# Recognition of a Fido domain by a minibinder

The target was a bacterial Fido domain-containing protein: MIDHAEEPLTEDITKELHRILKQGTKDSTLARFAVGDYKKRANVVGGKATAKSGEVPTRMNSLLLRYEALDTVSIETIIEFHYNFERIHPFQDGNGRVGRLVALKECLRYDIVPFIIEDSKKAFYYRGLSEWETEKGYLTDTCLAMDRIPSKN

The starting design was a minibinder of 70 residues: PSFYFADLLADDDDGGADNLIFALEWILKHSKGNPEFRKRIKEFMKMLLRELRRRRLEEKEKKEEEEEEE

Predicted structure:
């Protein structure tokens, strides 16, 4: 029996999370929404192009191989993975939720305090994604601010 | 709390928030993780469930008020 707590991050894990997030919705039975599968049509995030639908399997495989080949994983490594995941935007919708759930799972896997984006920080989070290529500090500072605040006073 | 997700009520709200709880349960099942972090995630799930129940009650009360005003 496979120990579920130690499984590496795979494309199948990202697809399963997408399926869980979208199952039972009105659109879950329609092929064009690709529940549990990669997107069928182009999409954009923040006005920027993302991976073409035909490129998604290759881009996701490359991202995961690079990530799983790392000797060490830090909070910064997970944040960078999250950014690259969102630049690919592999699903037709729900990419933000899947990407953040994957980050949470990977924090648990590596015994790192998870970062969770509070609603009050939503604008900073989206700015961080948008500005990553020129200033990584916007996204990393937003994510790390959650690490420095206890869950209760 | 530090574990809130930014889009608790996504554009497709039809079952979306309940599915977030299912996804968090899936993650806990498939991640060993630090017991303290696992505890925090479980507390977040309880808070999320309470918030969802409260919002559903508020929606019911708004519908009843609209029917009375008509």

The site centred on a hydrophobic surface formed by target Leu17, Ile20, Leu21, Leu101, Leu104 and Leu108, covered by the binder's second and third helices. Alongside ran the target loop from Asp111 to Glu118, which met the binder's third helix and N-terminal segment. All structures and binding outcomes here were computed rather than measured. Each design was made from the current lead, initially the starting sequence, and compared with it.

## The helical face and its flanking loops

The first design carried Ala23→Met/Ile27→Phe/Lys32→Glu/Phe37→Tyr. On the target, Ala23 had touched Leu21; Ile27, Leu17, Leu101 and Lys105; Lys32, Ala5; and Phe37, residues 111–114. The set was expected to weaken binding greatly. No reliable pose emerged, perhaps because larger side chains crowded the helical face.

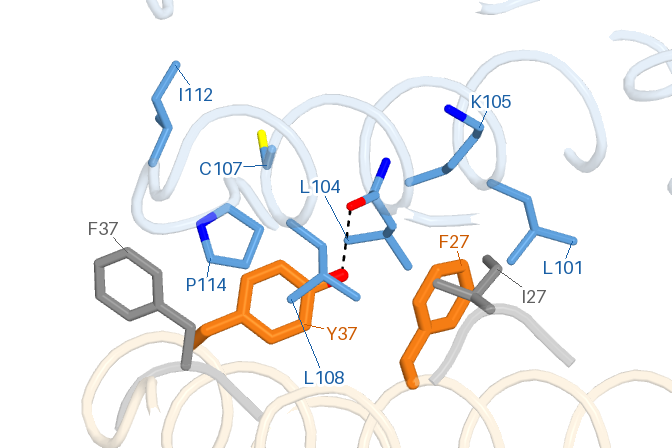
Phe37→Tyr and Ile27→Phe near target Leu101, Leu104 and Pro114, with old side chains gray, new ones orange and target residues blue. In every panel, a dashed line is a polar contact in that particular model; the text goes by what most predictions agree on, which may be fewer bonds.

Asn34→Ser shortened a loop residue that had hydrogen-bonded to target Asp111. Its predicted effect was to weaken binding. Serine only grazed Asp111, probably lacking the reach for that bond.

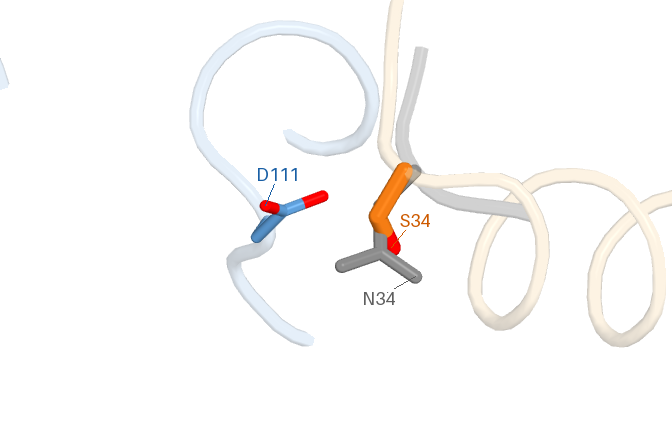
Asn34→Ser beside target Asp111, with the old binder laid onto the new pose.

In Ala10→Gly/Asp12→Glu/Phe22→Trp/Ile27→Val, only Ile27 had been firmly engaged, while Phe22 had brushed target Ile20. The computed verdict was a loss. Val27 met target Leu104 and Lys105 but left Leu17 and Leu101; Glu12 paired with target Lys22 but approached Asp27 and Asp93. Poorer packing or charge repulsion could have been responsible.

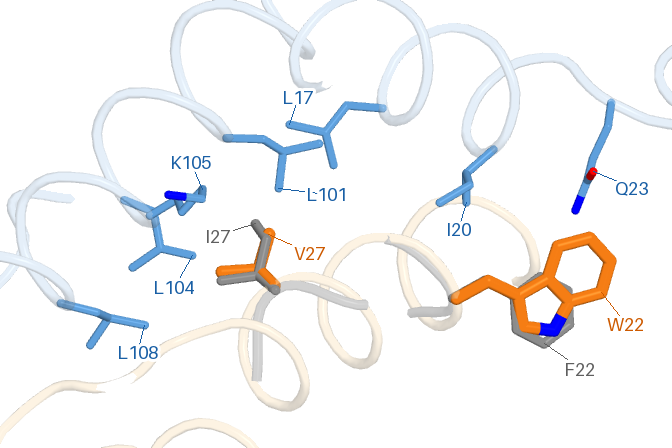
Ile27→Val and Phe22→Trp near target Leu17, Ile20, Leu101 and Lys105.

Tyr4→Arg/Phe5→His/Leu24→Gly/Phe37→Trp replaced three aromatics along the target loop and a leucine resting on target Leu101. Predicted affinity fell sharply. The binder could not be placed with confidence, and no single change could be blamed.

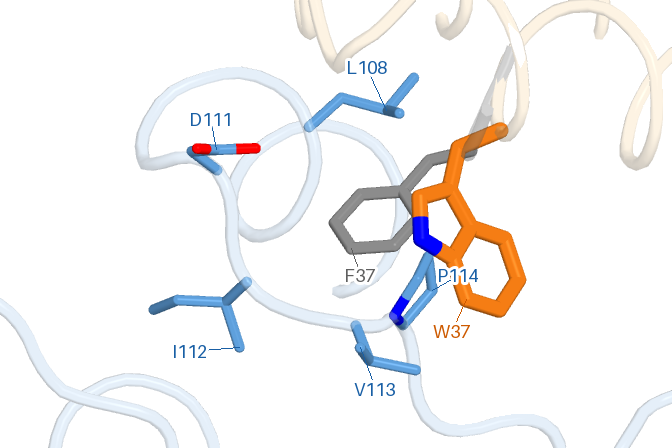
Phe37→Trp laid onto the earlier pose, near target Leu108 and Asp111 through Pro114.

Next came Pro1→Val/Leu20→Met/Phe22→Tyr/Gly33→Glu. Leu20 had rested on target Leu101, while the others made little or no contact. Modelled binding was much lower, with no dependable pose to explain why.

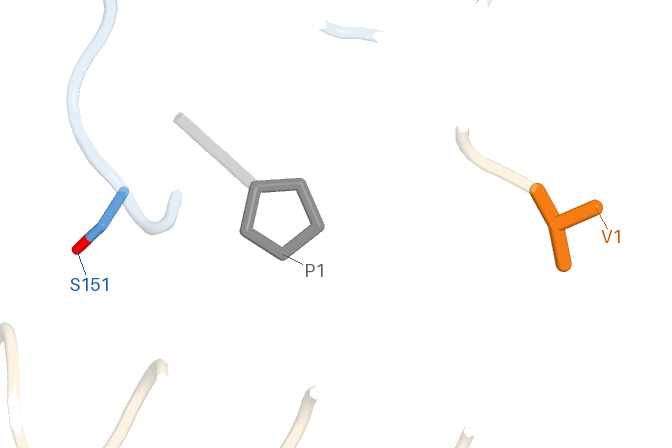
Pro1→Val laid onto the earlier pose, near target Ser151.

Ala6→Val altered a first-helix residue whose backbone had hydrogen-bonded to that of target Ile117. The modelled complex suggested essentially unchanged binding. That bond disappeared, but binder Tyr4 settled against target Ile116, possibly compensating.

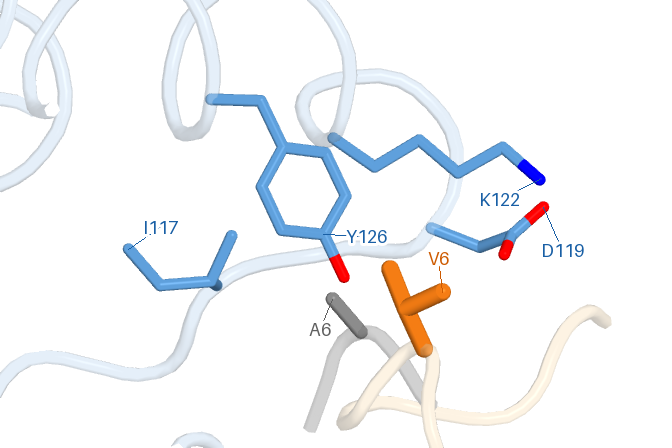
Ala6→Val near target Ile117, Asp119, Lys122 and Tyr126.

## In and around the second and third helices

In Tyr4→His/Asp12→Tyr/Leu20→Trp/Ile41→Gln, the first two positions had made little or no contact; Leu20 had touched target Leu101, and Ile41 target Leu104 and Leu108. The combination was expected to weaken binding. The binder shifted: Trp20 reached target Leu21 as well, Gln41 only skimmed the surface, and Asp7 lost its salt bridge to target Arg100. Added bulk and polarity may both have disturbed the fit.

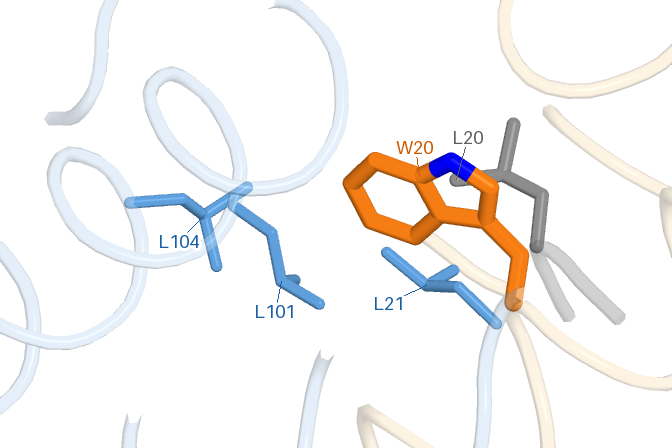
Leu20→Trp near target Leu21, Leu101 and Leu104.

Trp26→Arg replaced a ring that had spanned target Ile13, Glu16, Leu17, Ile20 and Lys105. Its computed effect was to weaken binding severely, leaving no credible pose. A flexible cation was presumably a poor substitute for a broad aromatic face on this largely nonpolar patch.

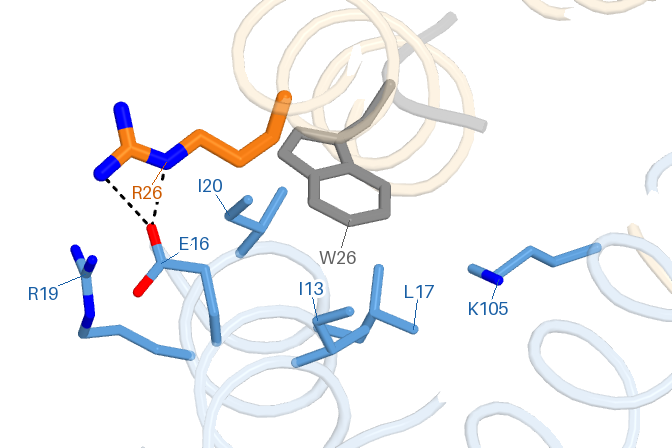
Trp26→Arg near target Ile13, Glu16, Leu17 and Ile20.

Ala23→Lys lengthened a side chain that had sat against target Leu21. The prediction was a large loss. No trustworthy pose remained, suggesting that the helix lay too close to the target to accommodate a long, charged residue.

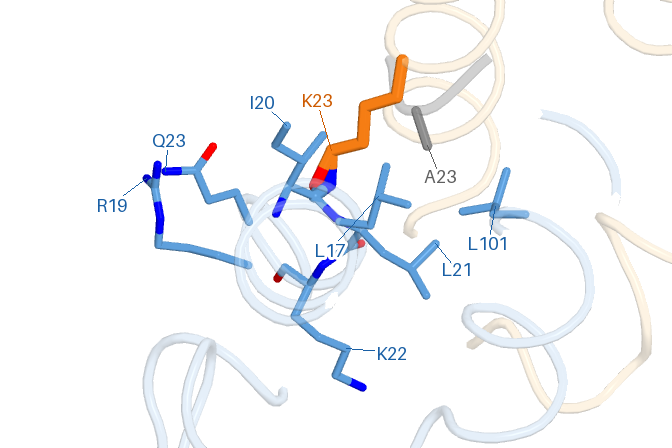
Ala23→Lys near target Leu17, Ile20, Leu21 and Leu101.

Arg38→Trp changed a third-helix residue that had only brushed target Leu108. Predicted affinity declined. Tryptophan found no steady partner, and in the shifted pose binder Asn19 lost its hold on target Ile20. The local contacts did not explain the shift.

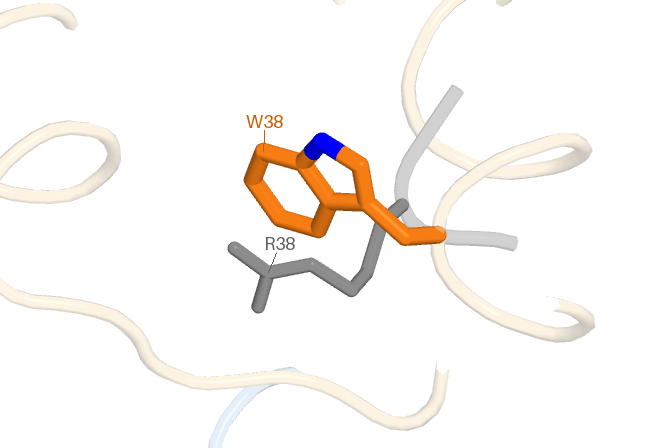
Arg38→Trp with the old binder laid onto the new pose and no target residue near enough to draw.

Ile27→Tyr altered the residue lodged among target Leu17, Leu101 and Lys105. Computed binding was far lower, and the binder's placement was uncertain. The phenol was probably too large, and perhaps too polar, for that space.

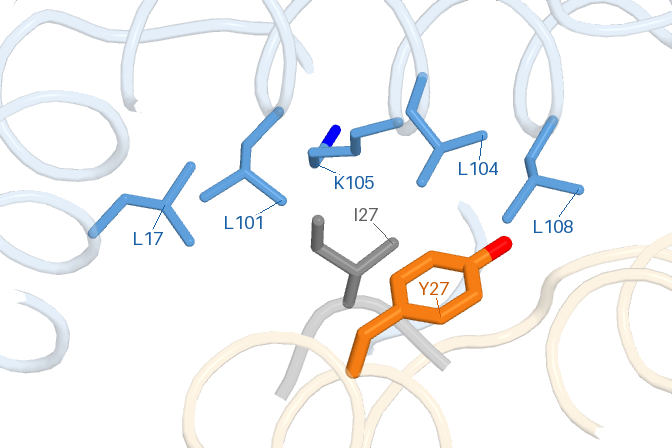
Ile27→Tyr laid onto the earlier pose, near target Leu17, Leu101 and Lys105.

Phe5→Met/Leu20→Phe/Ala23→Pro/Ile41→Lys replaced residues touching, respectively, target Ile116, Leu101, Leu21, and Leu104 with Leu108. Modelling suggested much looser binding and gave no reliable pose. Proline within a helix and lysine against leucines were plausible causes, though neither was isolated.

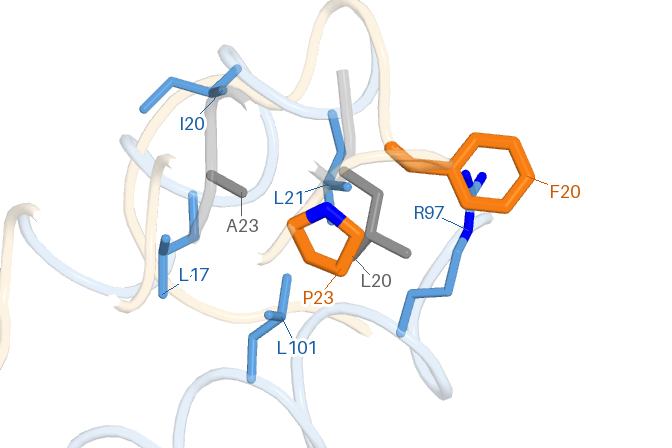
Leu20→Phe and Ala23→Pro laid onto the earlier pose, near target Leu21 and Leu101.

Ser2→Arg/Ala6→Val/Asp12→Ala/Trp26→Tyr changed two peripheral residues, the backbone partner of target Ile117, and the ring over target Leu17 and Ile20. The set was expected to leave binding about as it was. Val6 met target Asp119, and Tyr26 still covered target Glu16, Leu17 and Ile20, suggesting that another aromatic could serve where arginine had not.

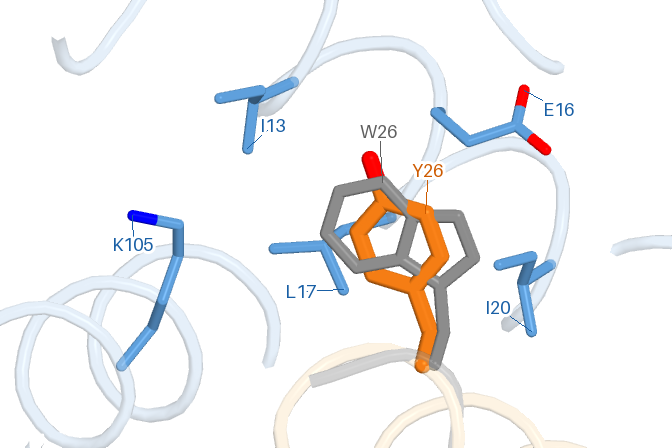
Trp26→Tyr near target Ile13, Glu16, Leu17 and Ile20.

## The N-terminal segment and the rim

In Phe3→His/Gly16→Asn/His30→Met/Arg40→Gln, Phe3 had lain on target Pro114 and Ile116, and His30 on target His4; the others had grazed target Arg97 and Val113. The predicted effect was weaker binding. Met30 found target Ile13, but His3 and Gln40 had no steady partners. The pose shifted and binder Asp7 lost its salt bridge to target Arg100, which may have contributed.

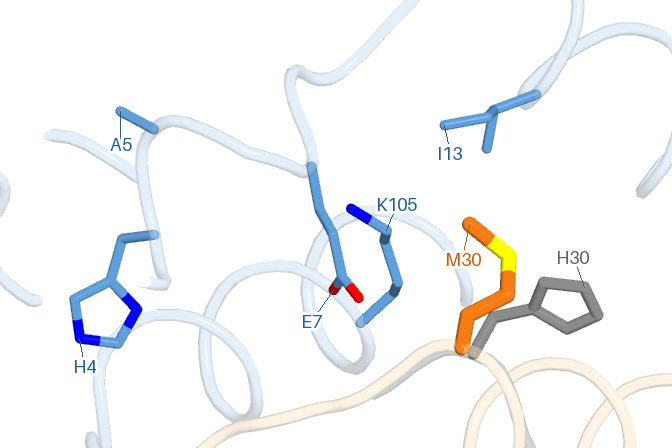
His30→Met near target His4, Glu7 and Ile13.

Leu8→Tyr replaced a first-helix residue with no steady target contact. The computed verdict was a gain, and this design became the current lead. Tyr8 lay against target Arg100 and Ile116 and hydrogen-bonded to the backbone of Ile117. A ring tipped with a hydroxyl apparently suited a spot offering both packing surface and exposed backbone.

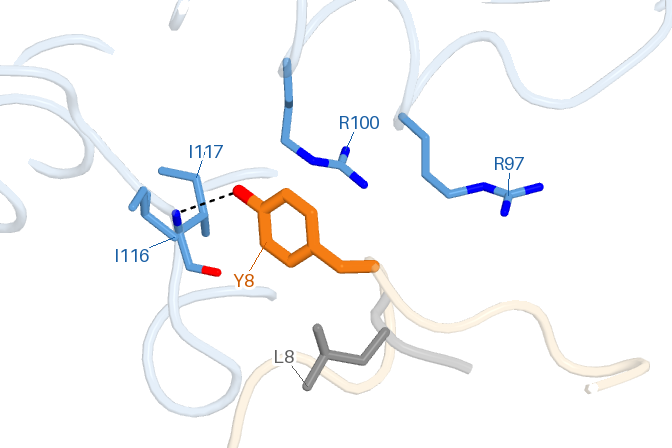
Leu8→Tyr near target Arg97, Arg100, Ile116 and Ile117.

Tyr4→Lys changed a loop residue that had lightly touched target Glu118. Predicted affinity improved, and the change joined Tyr8 in the current lead. Lys4 formed a salt bridge with Glu118 and a backbone hydrogen bond with target Asp119. Complementary charge probably drew the binder's loop against this acidic stretch.

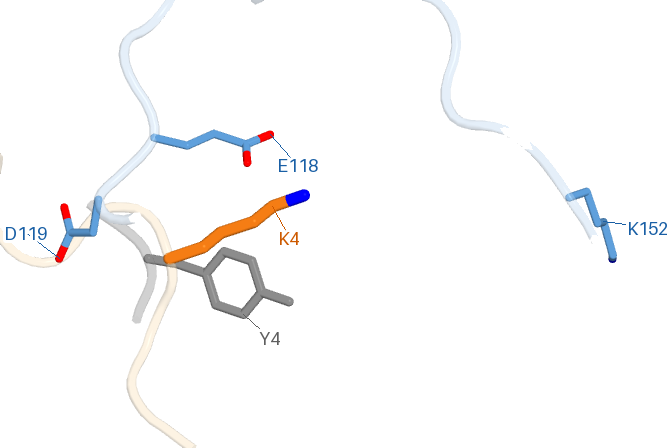
Tyr4→Lys near target Glu118, Asp119 and Lys152.

Phe5→Tyr/Gly15→Arg/Ser31→Val/Phe37→Asn followed. On the target, Phe5 had covered residues 116–118, Gly15 had grazed Gly24, Ser31 had touched Leu108, and Phe37 had lain along residues 111–114. The modelled complex suggested tighter binding, and all four changes entered the current lead.

Tyr5 kept the same partners, while Arg15 lay along target Gly24 and Thr25, hydrogen-bonding to the former's backbone. Val31 extended its contact to target Lys105 and Arg109. Asn37 still touched target Pro114 and hydrogen-bonded to the backbone of Ile112. New backbone bonds and broader packing plausibly helped, but their shares could not be separated.

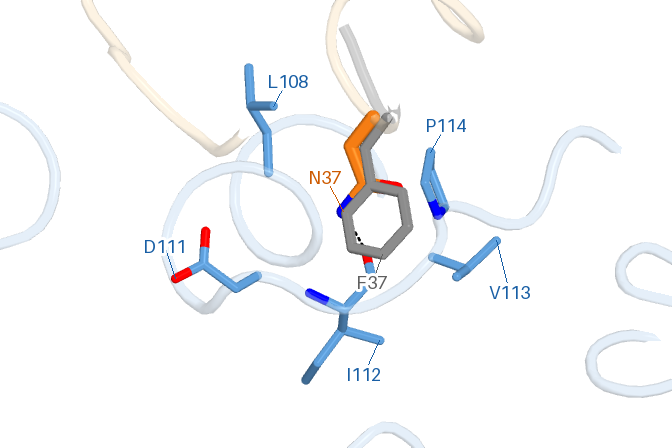
Phe37→Asn near target Asp111, Ile112, Val113 and Pro114.

Tyr8→Asp removed the ring lying against target Arg100, Ile116 and Ile117. It was expected to weaken binding and was not kept. Asp8 formed salt bridges with target Arg100 and Lys122, but binder Lys4 lost its bonds to target Glu118 and Asp119. The new ion pairs apparently could not replace tyrosine's packing and hydrogen bonding.

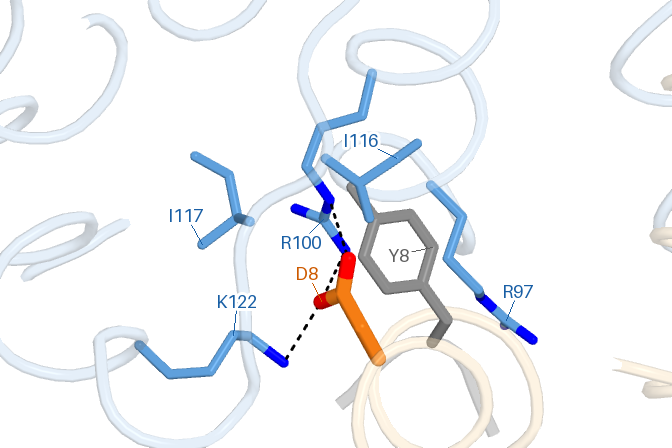
Tyr8→Asp near target Arg100, Ile116, Ile117 and Lys122.

## The interface as a whole

The best design carried Tyr4→Lys/Phe5→Tyr/Leu8→Tyr/Gly15→Arg/Ser31→Val/Phe37→Asn and was predicted to bind far better than the start, with a confidently modelled interface.

Its sequence was: PSFKYADYLADDDDRGADNLIFALEWILKHVKGNPENRKRIKEFMKMLLRELRRRRLEEKEKKEEEEEEE

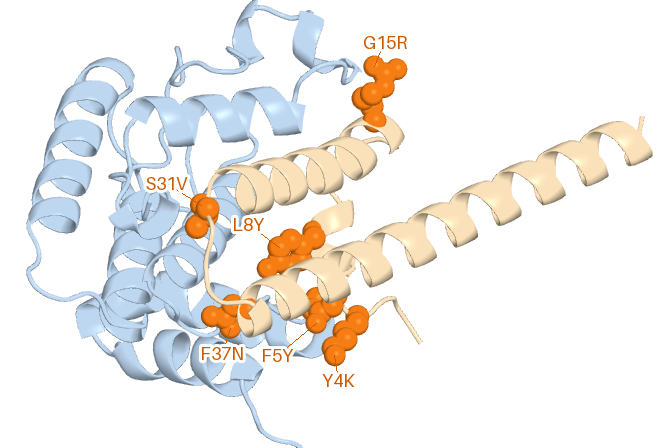
The final complex, with the target pale blue, the binder pale orange and side chains that differ from the start as orange spheres.

The predictions favored a closely fitted nonpolar face over the target's leucines, built from binder Leu20, Leu24, Ile27 and Ile41, with a small residue at 23 and an aromatic at 26. Around it, binder Asn19 and Asn34 supplied hydrogen bonds, and Asp7 paired with target Arg100. The clearest predicted gains came from tyrosine at 8, reaching the backbone of target Ile117, and lysine at 4, facing target Glu118. Binder Tyr5, Arg15, Val31 and Asn37 were supported only as a group.

The predictions argued most strongly against long, positively charged side chains at binder positions 23 and 26 and a bulky ring at 27. They also disfavored serine at 34, tryptophan at 38, and trading Tyr8 for aspartate, even though that trade made new salt bridges.